# Substitutions in a two-helix minibinder against a bacterial histidinol-phosphatase

The target was a bacterial histidinol-phosphatase, with this sequence: MTDADILLIERLADAAGAAIRPFFRARFEIETKPDASPVTQADRAAEAAIRAILEAERPQDGIIGEEYGVAREEAARIWVIDPIDGTRAFLAGRPLFGTLIALLEEDRPLLGLIDQPIARERWIGAAGRPTTFNGAPAATRACAALARAHLGTTGPYLFPEADQPGFDRLRGQVRDTIWGGDCHNYGLVASGHIDLVVEANLKLYDFAALVPVVEGAGGRMTDWAGQSLGRESDGRVIAAGDPALIEEAITALTS

The starting binder was a 64-residue miniprotein: SIIDEAKEVLELLARFLRIRARNKSGDDKDDDDDDDDDNDEKFRKKMLETVEWYEEILERAEKR

Predicted starting complex, target first:
Amino acid sequence: MTDADILLIERLADAAGAAIRPFFRARFEIETKPDASPVTQADRAAEAAIRAILEAERPQDGIIGEEYGVAREEAARIWVIDPIDGTRAFLAGRPLFGTLIALLEEDRPLLGLIDQPIARERWIGAAGRPTTFNGAPAATRACAALARAHLGTTGPYLFPEADQPGFDRLRGQVRDTIWGGDCHNYGLVASGHIDLVVEANLKLYDFAALVPVVEGAGGRMTDWAGQSLGRESDGRVIAAGDPALIEEAITALTS
Amino acid sequence: SIIDEAKEVLELLARFLRIRARNKSGDDKDDDDDDDDDNDEKFRKKMLETVEWYEEILERAEKR
Repeated sequence: MTDADILLIERLADAAGAAIRPFFRARFEIETKPDASPVTQADRAAEAAIRAILEAERPQDGIIGEEYGVAREEAARIWVIDPIDGTRAFLAGRPLFGTLIALLEEDRPLLGLIDQPIARERWIGAAGRPTTFNGAPAATRACAALARAHLGTTGPYLFPEADQPGFDRLRGQVRDTIWGGDCHNYGLVASGHIDLVVEANLKLYDFAALVPVVEGAGGRMTDWAGQSLGRESDGRVIAAGDPALIEEAITALTS
Repeated sequence: SIIDEAKEVLELLARFLRIRARNKSGDDKDDDDDDDDDNDEKFRKKMLETVEWYEEILERAEKR
């Protein structure tokens, strides 16, 4: 992973944003057709736009994306893309959905981007480098105890039934819970405005980009067993601005 | 602008179609032709639908 990859991921996000913005809060006559959905069209176009650039400039790199599948699954370097994380937010016209792009090497996310193309908010994290927010350094805030932590999570309906009791225990120990926000919550962890995010049932493309963003800002992301996140992870995640929260969070989630 | 962005995206979609056609020709290793044909038709349908939506975007912007 090099400076060229960082310049490229910004261009990928620019292309995705250009594809997405025309659909946001827009009305179309085509919507009267039975299968019409603006978020589906924005997703397709953004993924295709990203892939057009990657195929032209990195034809040996792999790609994982929902709409057009997997390319070069065995490649040493794999781009993982989720053009619109937070489709409910998008459909509601809330500018809290995000474009997520990650570069994996050896199944580990080393470069990640969270881009909000409406509010024009962009976090970039790269292993060994400080995370940036809109080009300026971003850092998490100190918070060493759950009792003082502000917890973010998208919604209770996203937790599988088996995970609900652990989440409820954790929620009972934090200072407060802020509902909603999708991937944007992790950018706010990296910028020091939220202390803790916990989610379950995430796919690789929902979490891979978040790891370098949070960790390059001084935080930590793990699964619910304290292990680093990668291609084999089970979709249970903890993101902490202060790594000291991880052990308390795991205890609450798994007791 | 919205017009400039939509035109840029249409160019990228066209590029992706050309690249996909080239890669499909080089990556086809299979004997399940029916599945490949269905996937190609589904892909083309998806892309044509997406183009139609961008054409509506451009048409609306030109009428302002």

The site was largely helical and rich in alanine, with target residues A15, A18, A19, A45, A48, A49 and A52 forming a low, nonpolar surface. Around it lay the rings of P22, F23, F28 and Y68, polar residues such as R21, Q41 and R44, and a loop running from K33 to S37. The binder laid both of its helices against this surface.

All structures and outcomes here were computed, with the effect of each change inferred from a predicted interface rather than measured. Each variant was built on the best design so far, called the reference, and compared with it.

## 1. F43->P and E56->D

Together, F43->P and E56->D were predicted to hurt binding. In the binder's second helix, P43 still touched target Y68, as the phenylalanine had. E56 had lain against target F28, E29 and I30 and hydrogen-bonded to the backbone of the latter two, whereas the shorter aspartate only grazed E29. Those lost bonds may have mattered, but proline also tends to disrupt helices, and the pair could not separate these explanations. The starting design remained the reference.

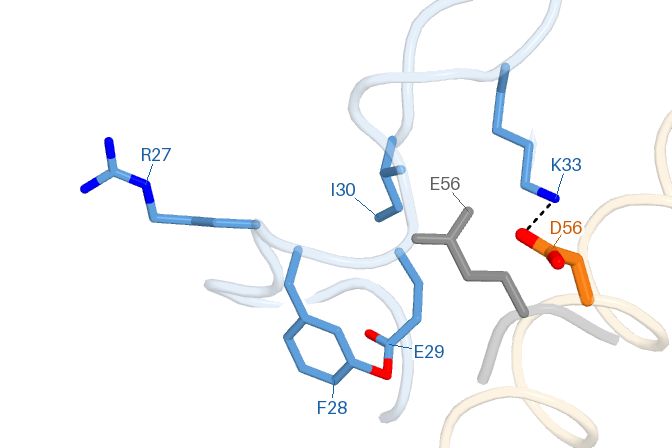
E56->D beside target F28, E29 and I30, with the old side chain in gray, the new one in orange and target residues in blue. These views use one predicted model apiece and draw its polar contacts as dashes; the discussion ignores those that don't recur across predictions.

## 2. V9->I and F16->I

Against this target, V9->I with F16->I was computed to be strongly unfavorable. Both sat in the first helix, V9 on target A18 and A19, and F16 across A48, R51, A52 and Y68. The variant could not be placed reliably, so its new contacts were unknown. An extra methyl group may have crowded the alanines, or a branched side chain may have been a poor substitute for the broad ring. Neither change was kept.

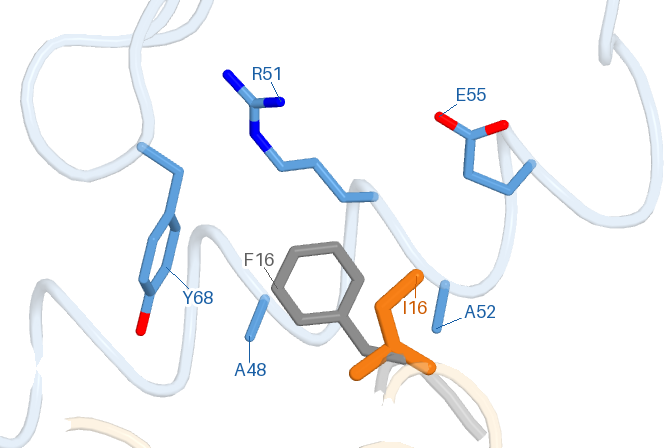
F16->I with target A48, R51, A52 and Y68.

## 3. W53->F and E56->K

The pair W53->F and E56->K was about neutral for predicted binding. In the second helix, W53 had reached target F23, F28, I30, A36, S37, P38 and Q41, while phenylalanine held only F23 and I30. K56 found no lasting partner, and binder I57 lost target F23. The contacts did not explain why so much loss cost so little, but they suggested that the hydrogen bonds of E56 were dispensable. The reference stood.

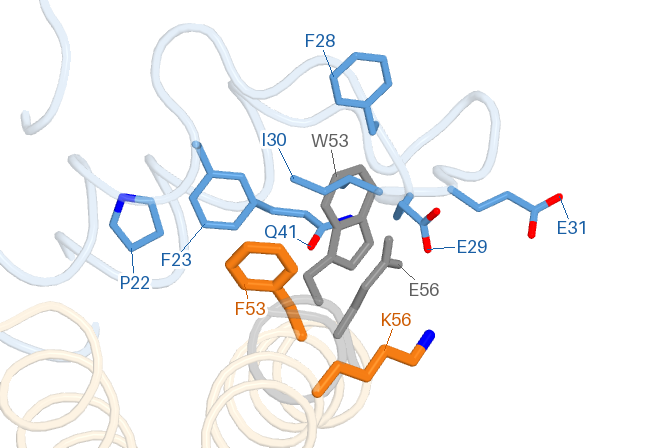
W53->F and E56->K near target F23, F28, E29 and I30.

## 4. W53->F

On its own, W53->F seemed not to matter for predicted binding. The smaller ring lay against target F23, I30, A36 and Q41, giving up F28, S37 and P38. Apparently a single aromatic ring filled enough of this space. With no clear gain, tryptophan stayed.

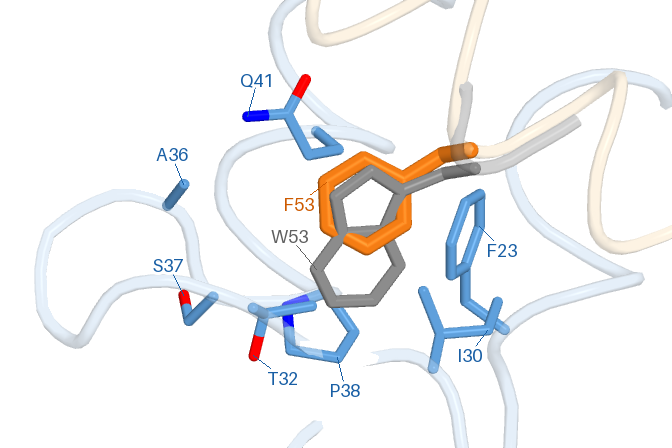
W53->F among target F23, I30, A36 and Q41.

## 5. L12->I and E56->L

L12->I with E56->L had essentially no computed effect. In the first helix, I12 kept target A49 but lost A52. L56 replaced the glutamate's hydrogen bonds with packing against target F28, E29 and T32. Nearby, binder W53 gained target K33, and binder I57 moved from target F28 to E29. This edge of the interface seemed able to rearrange at little cost, and neither substitution was adopted.

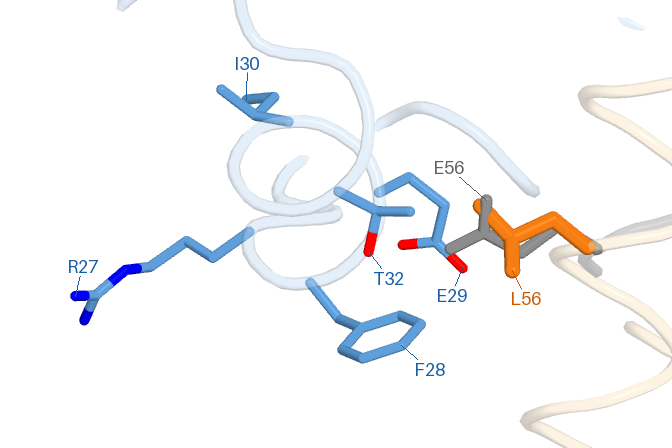
E56->L beside target F28, E29 and T32.

## 6. R20->Y

R20->Y was predicted to be neutral for binding. Neither side chain at this first-helix position touched the target consistently, which probably explained why trading a charge for a ring did so little. The reference was unchanged.

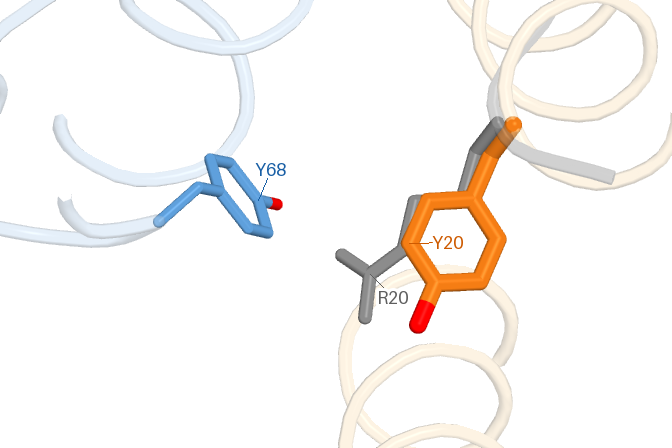
R20->Y with target Y68.

## 7. A6->L

In the model, A6->L seemed to help binding. Alanine, near the start of the first helix, had made no stable contact, but leucine reached target P22. Binder I57 lost its own contact with that proline. A proline ring offers a nonpolar face, and leucine probably covered it well while also suiting the helix. This variant became the reference.

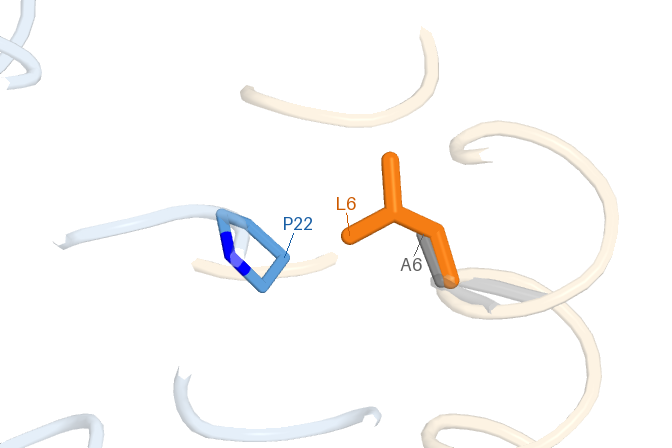
A6->L next to target P22.

## 8. I57->R and R60->Q

The computed effect of I57->R with R60->Q was favorable. Late in the second helix, I57 now touched only target F23. Arginine lay along P22, F23 and F28 and hydrogen-bonded to the backbone of P22. R60 had merely brushed target F28 and E29, whereas Q60 settled against F28.

Arginine can pack with its long hydrocarbon stem and donate hydrogen bonds from its tip, which plausibly suited these rings and the backbone beside them. Neither substitution was tried alone, so the credit belonged to the pair. Both joined L6 in the new reference.

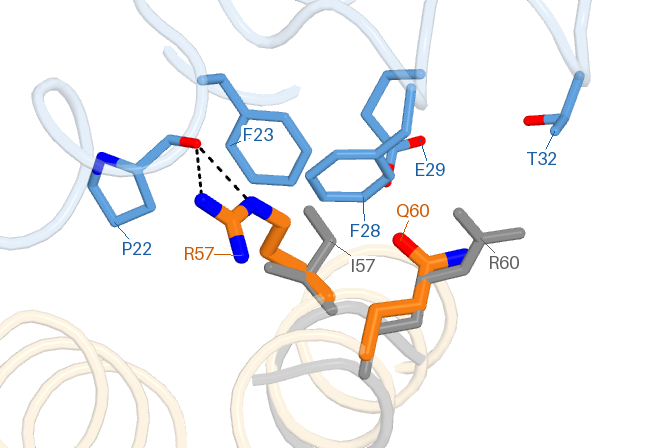
I57->R and R60->Q against target P22, F23 and F28.

## 9. L12->P and R57->M

L12->P with R57->M was highly unfavorable for predicted binding. L12 had covered target A49 and A52, but proline scarcely reached A52. M57 preserved the packing on target P22, F23 and F28 without the hydrogen bond.

Contacts shifted elsewhere too. Binder R15 lost target A52 and binder Y54 lost A19, while new contacts formed near the binder's two ends. Such widespread change would fit a proline distorting the first helix, although the missing arginine may have contributed. The variant was discarded.

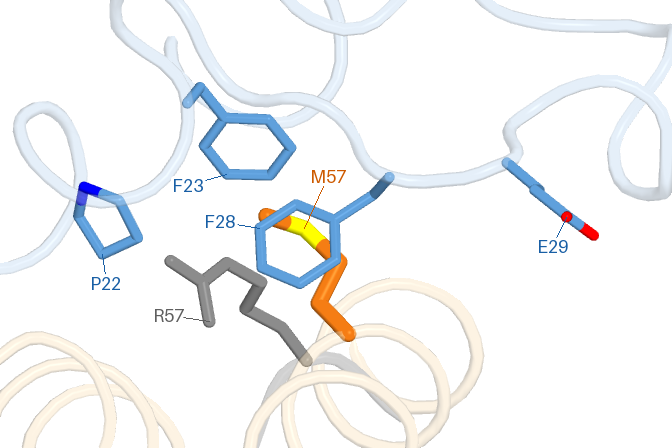
R57->M beside target P22, F23 and F28.

## 10. E5->D and E56->A

E5->D and E56->A together seemed to make little difference to modelled binding. In the first helix, D5 retained the glutamate's contact with target A18 and its salt bridge to R21, which binder I2 now also touched. E56 only grazed target K33 in this reference, and alanine rested on F28 and I30. The shorter acid evidently reached its partner, and position 56 again looked permissive. Neither was carried forward.

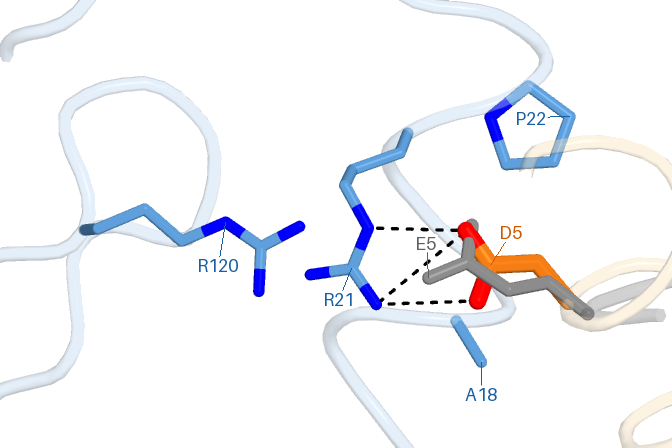
E5->D near target A18 and R21.

## 11. K46->D

K46->D had no appreciable predicted effect. In the second helix, K46 had placed a positive charge against target R44, and aspartate turned that pairing into a salt bridge, although binder K42 now came close to the same arginine. Surface salt bridges often yield little because water already stabilizes both charges, which may have been the case here. Lysine was retained.

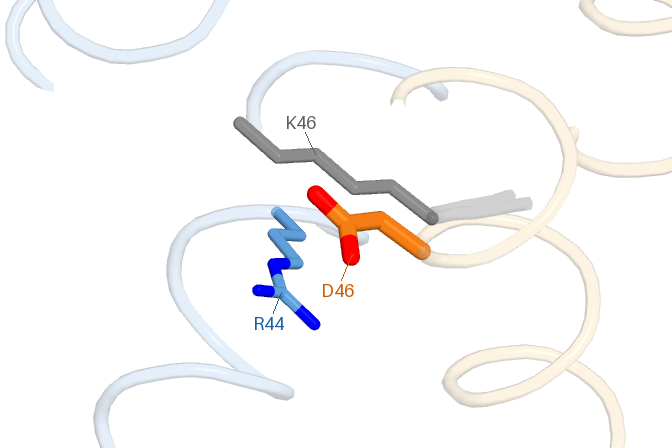
K46->D beside target R44.

## 12. W53->F

In the reference carrying L6, R57 and Q60, W53->F was roughly neutral for computed binding. Phenylalanine kept target F23, P38 and Q41, and exchanged K33, A36 and S37 for F28 and I30. Binder E49 gained contact with target P34 and a hydrogen bond to the D35 backbone. The target loop appeared to accommodate either ring, and W53 stayed.

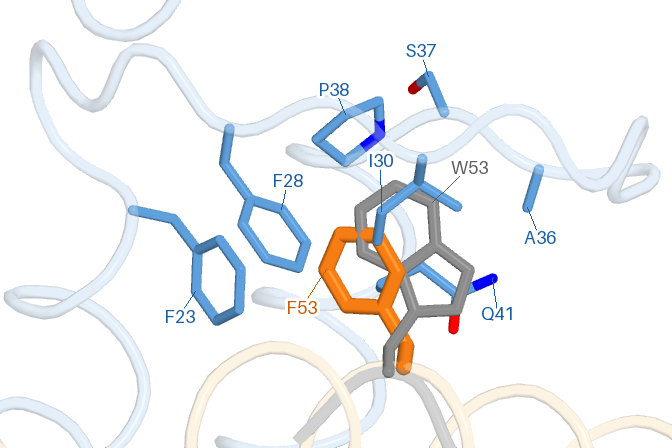
W53->F among target F23, F28, I30, P38 and Q41.

## 13. E5->D and L12->Y

E5->D with L12->Y seemed not to alter predicted binding. D5 again held target A18 and R21. Tyrosine kept the leucine's contacts with target A49 and A52 and extended to A15 and I53, while binder M47 lost target A48. There was apparently room for a ring at position 12, but the broader coverage brought no net gain, and the reference stood.

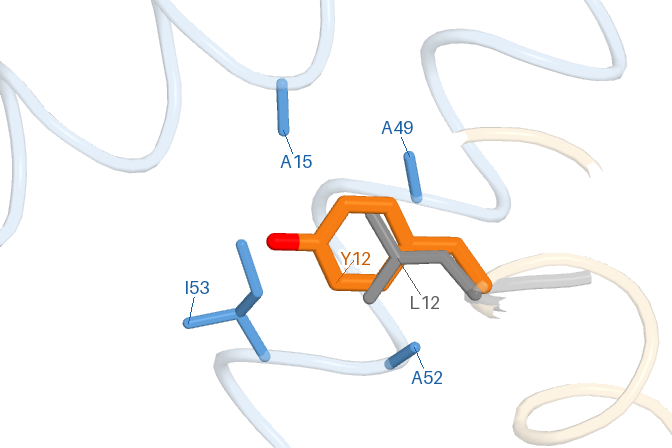
L12->Y over target A15, A49, A52 and I53.

## 14. E5->D and K46->D

Combining E5->D and K46->D left computed binding about where it was. The aspartates formed salt bridges with target R21 and R44, respectively. Binder I2 picked up target R21 and binder E56 picked up F28, while binder L12 lost A52. Matching the charge of R44 again offered no evident advantage, so neither was kept.

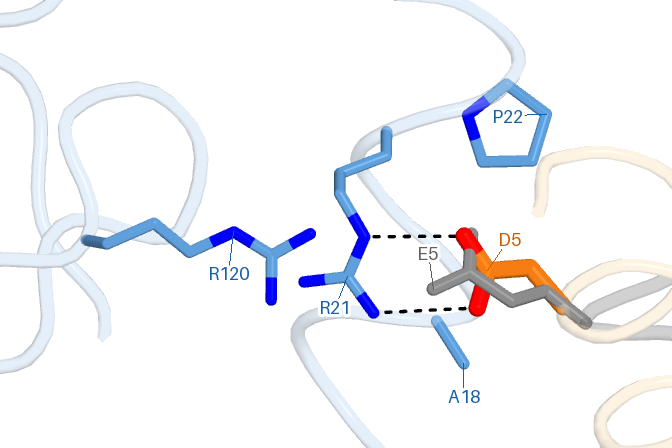
E5->D with target A18 and R21.

## 15. I2->T and W53->F

I2->T with W53->F was close to neutral for predicted binding. At the tip of the first helix, threonine nearly lost the isoleucine's contact with target P22, perhaps cheaply because binder L6 and R57 also served that ring. F53 touched target F23, I30, P34, P38 and Q41 in place of the tryptophan's reach to K33, A36 and S37. Binder E49 again met the loop, hydrogen-bonding to the backbone of target D35 but nearing its negative charge. The reference was retained.

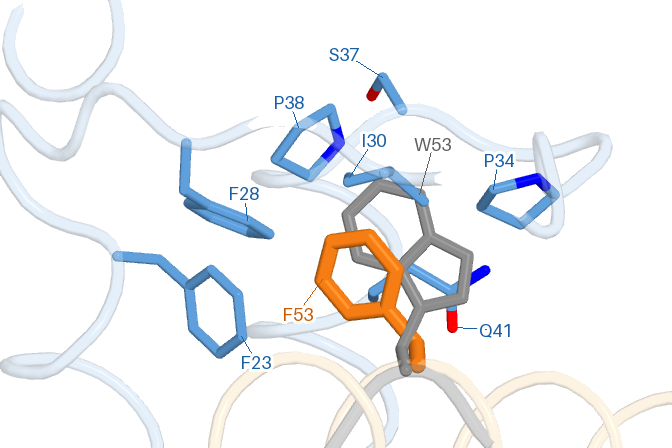
W53->F near target F23, I30, P34, P38 and Q41.

## What this target wants from a binder

The best design was variant 8, carrying A6->L, I57->R and R60->Q. Its interface was modelled with confidence, and it was predicted to bind far better than the starting design.

Its sequence was: SIIDELKEVLELLARFLRIRARNKSGDDKDDDDDDDDDNDEKFRKKMLETVEWYEERLEQAEKR

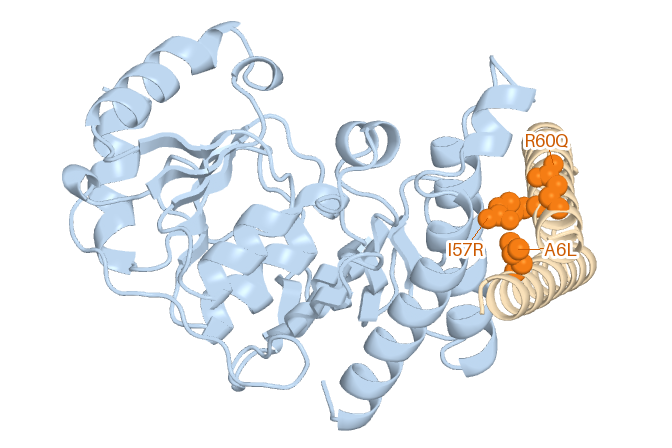
The final complex, with the target in pale blue, the binder in pale orange and the side chains that differ from the start as orange spheres.

The predictions favored covering the target's P22, F23 and F28 patch. Leucine at binder position 6 gave the only gain traceable to a single substitution. Arginine at 57, able both to pack and to bond to the backbone, helped when paired with glutamine at 60.

Over the alanine-rich surface, the models favored keeping the nonpolar set of binder V9, L12 and F16, though position 12 also accepted isoleucine or tyrosine. Binder L13, M47, T50 and Y54 contacted the center of the site but were never varied. Position 53 accepted either tryptophan or phenylalanine, and either acid at position 5 paired with target R21. Positions 2, 20, 46 and 56 showed little preference in the variants that left predicted binding intact.

The predictions argued against changing V9 and F16 to isoleucine together, and against proline within either helix, although each proline came with a second substitution. They also gave little reason to add a salt bridge to target R44.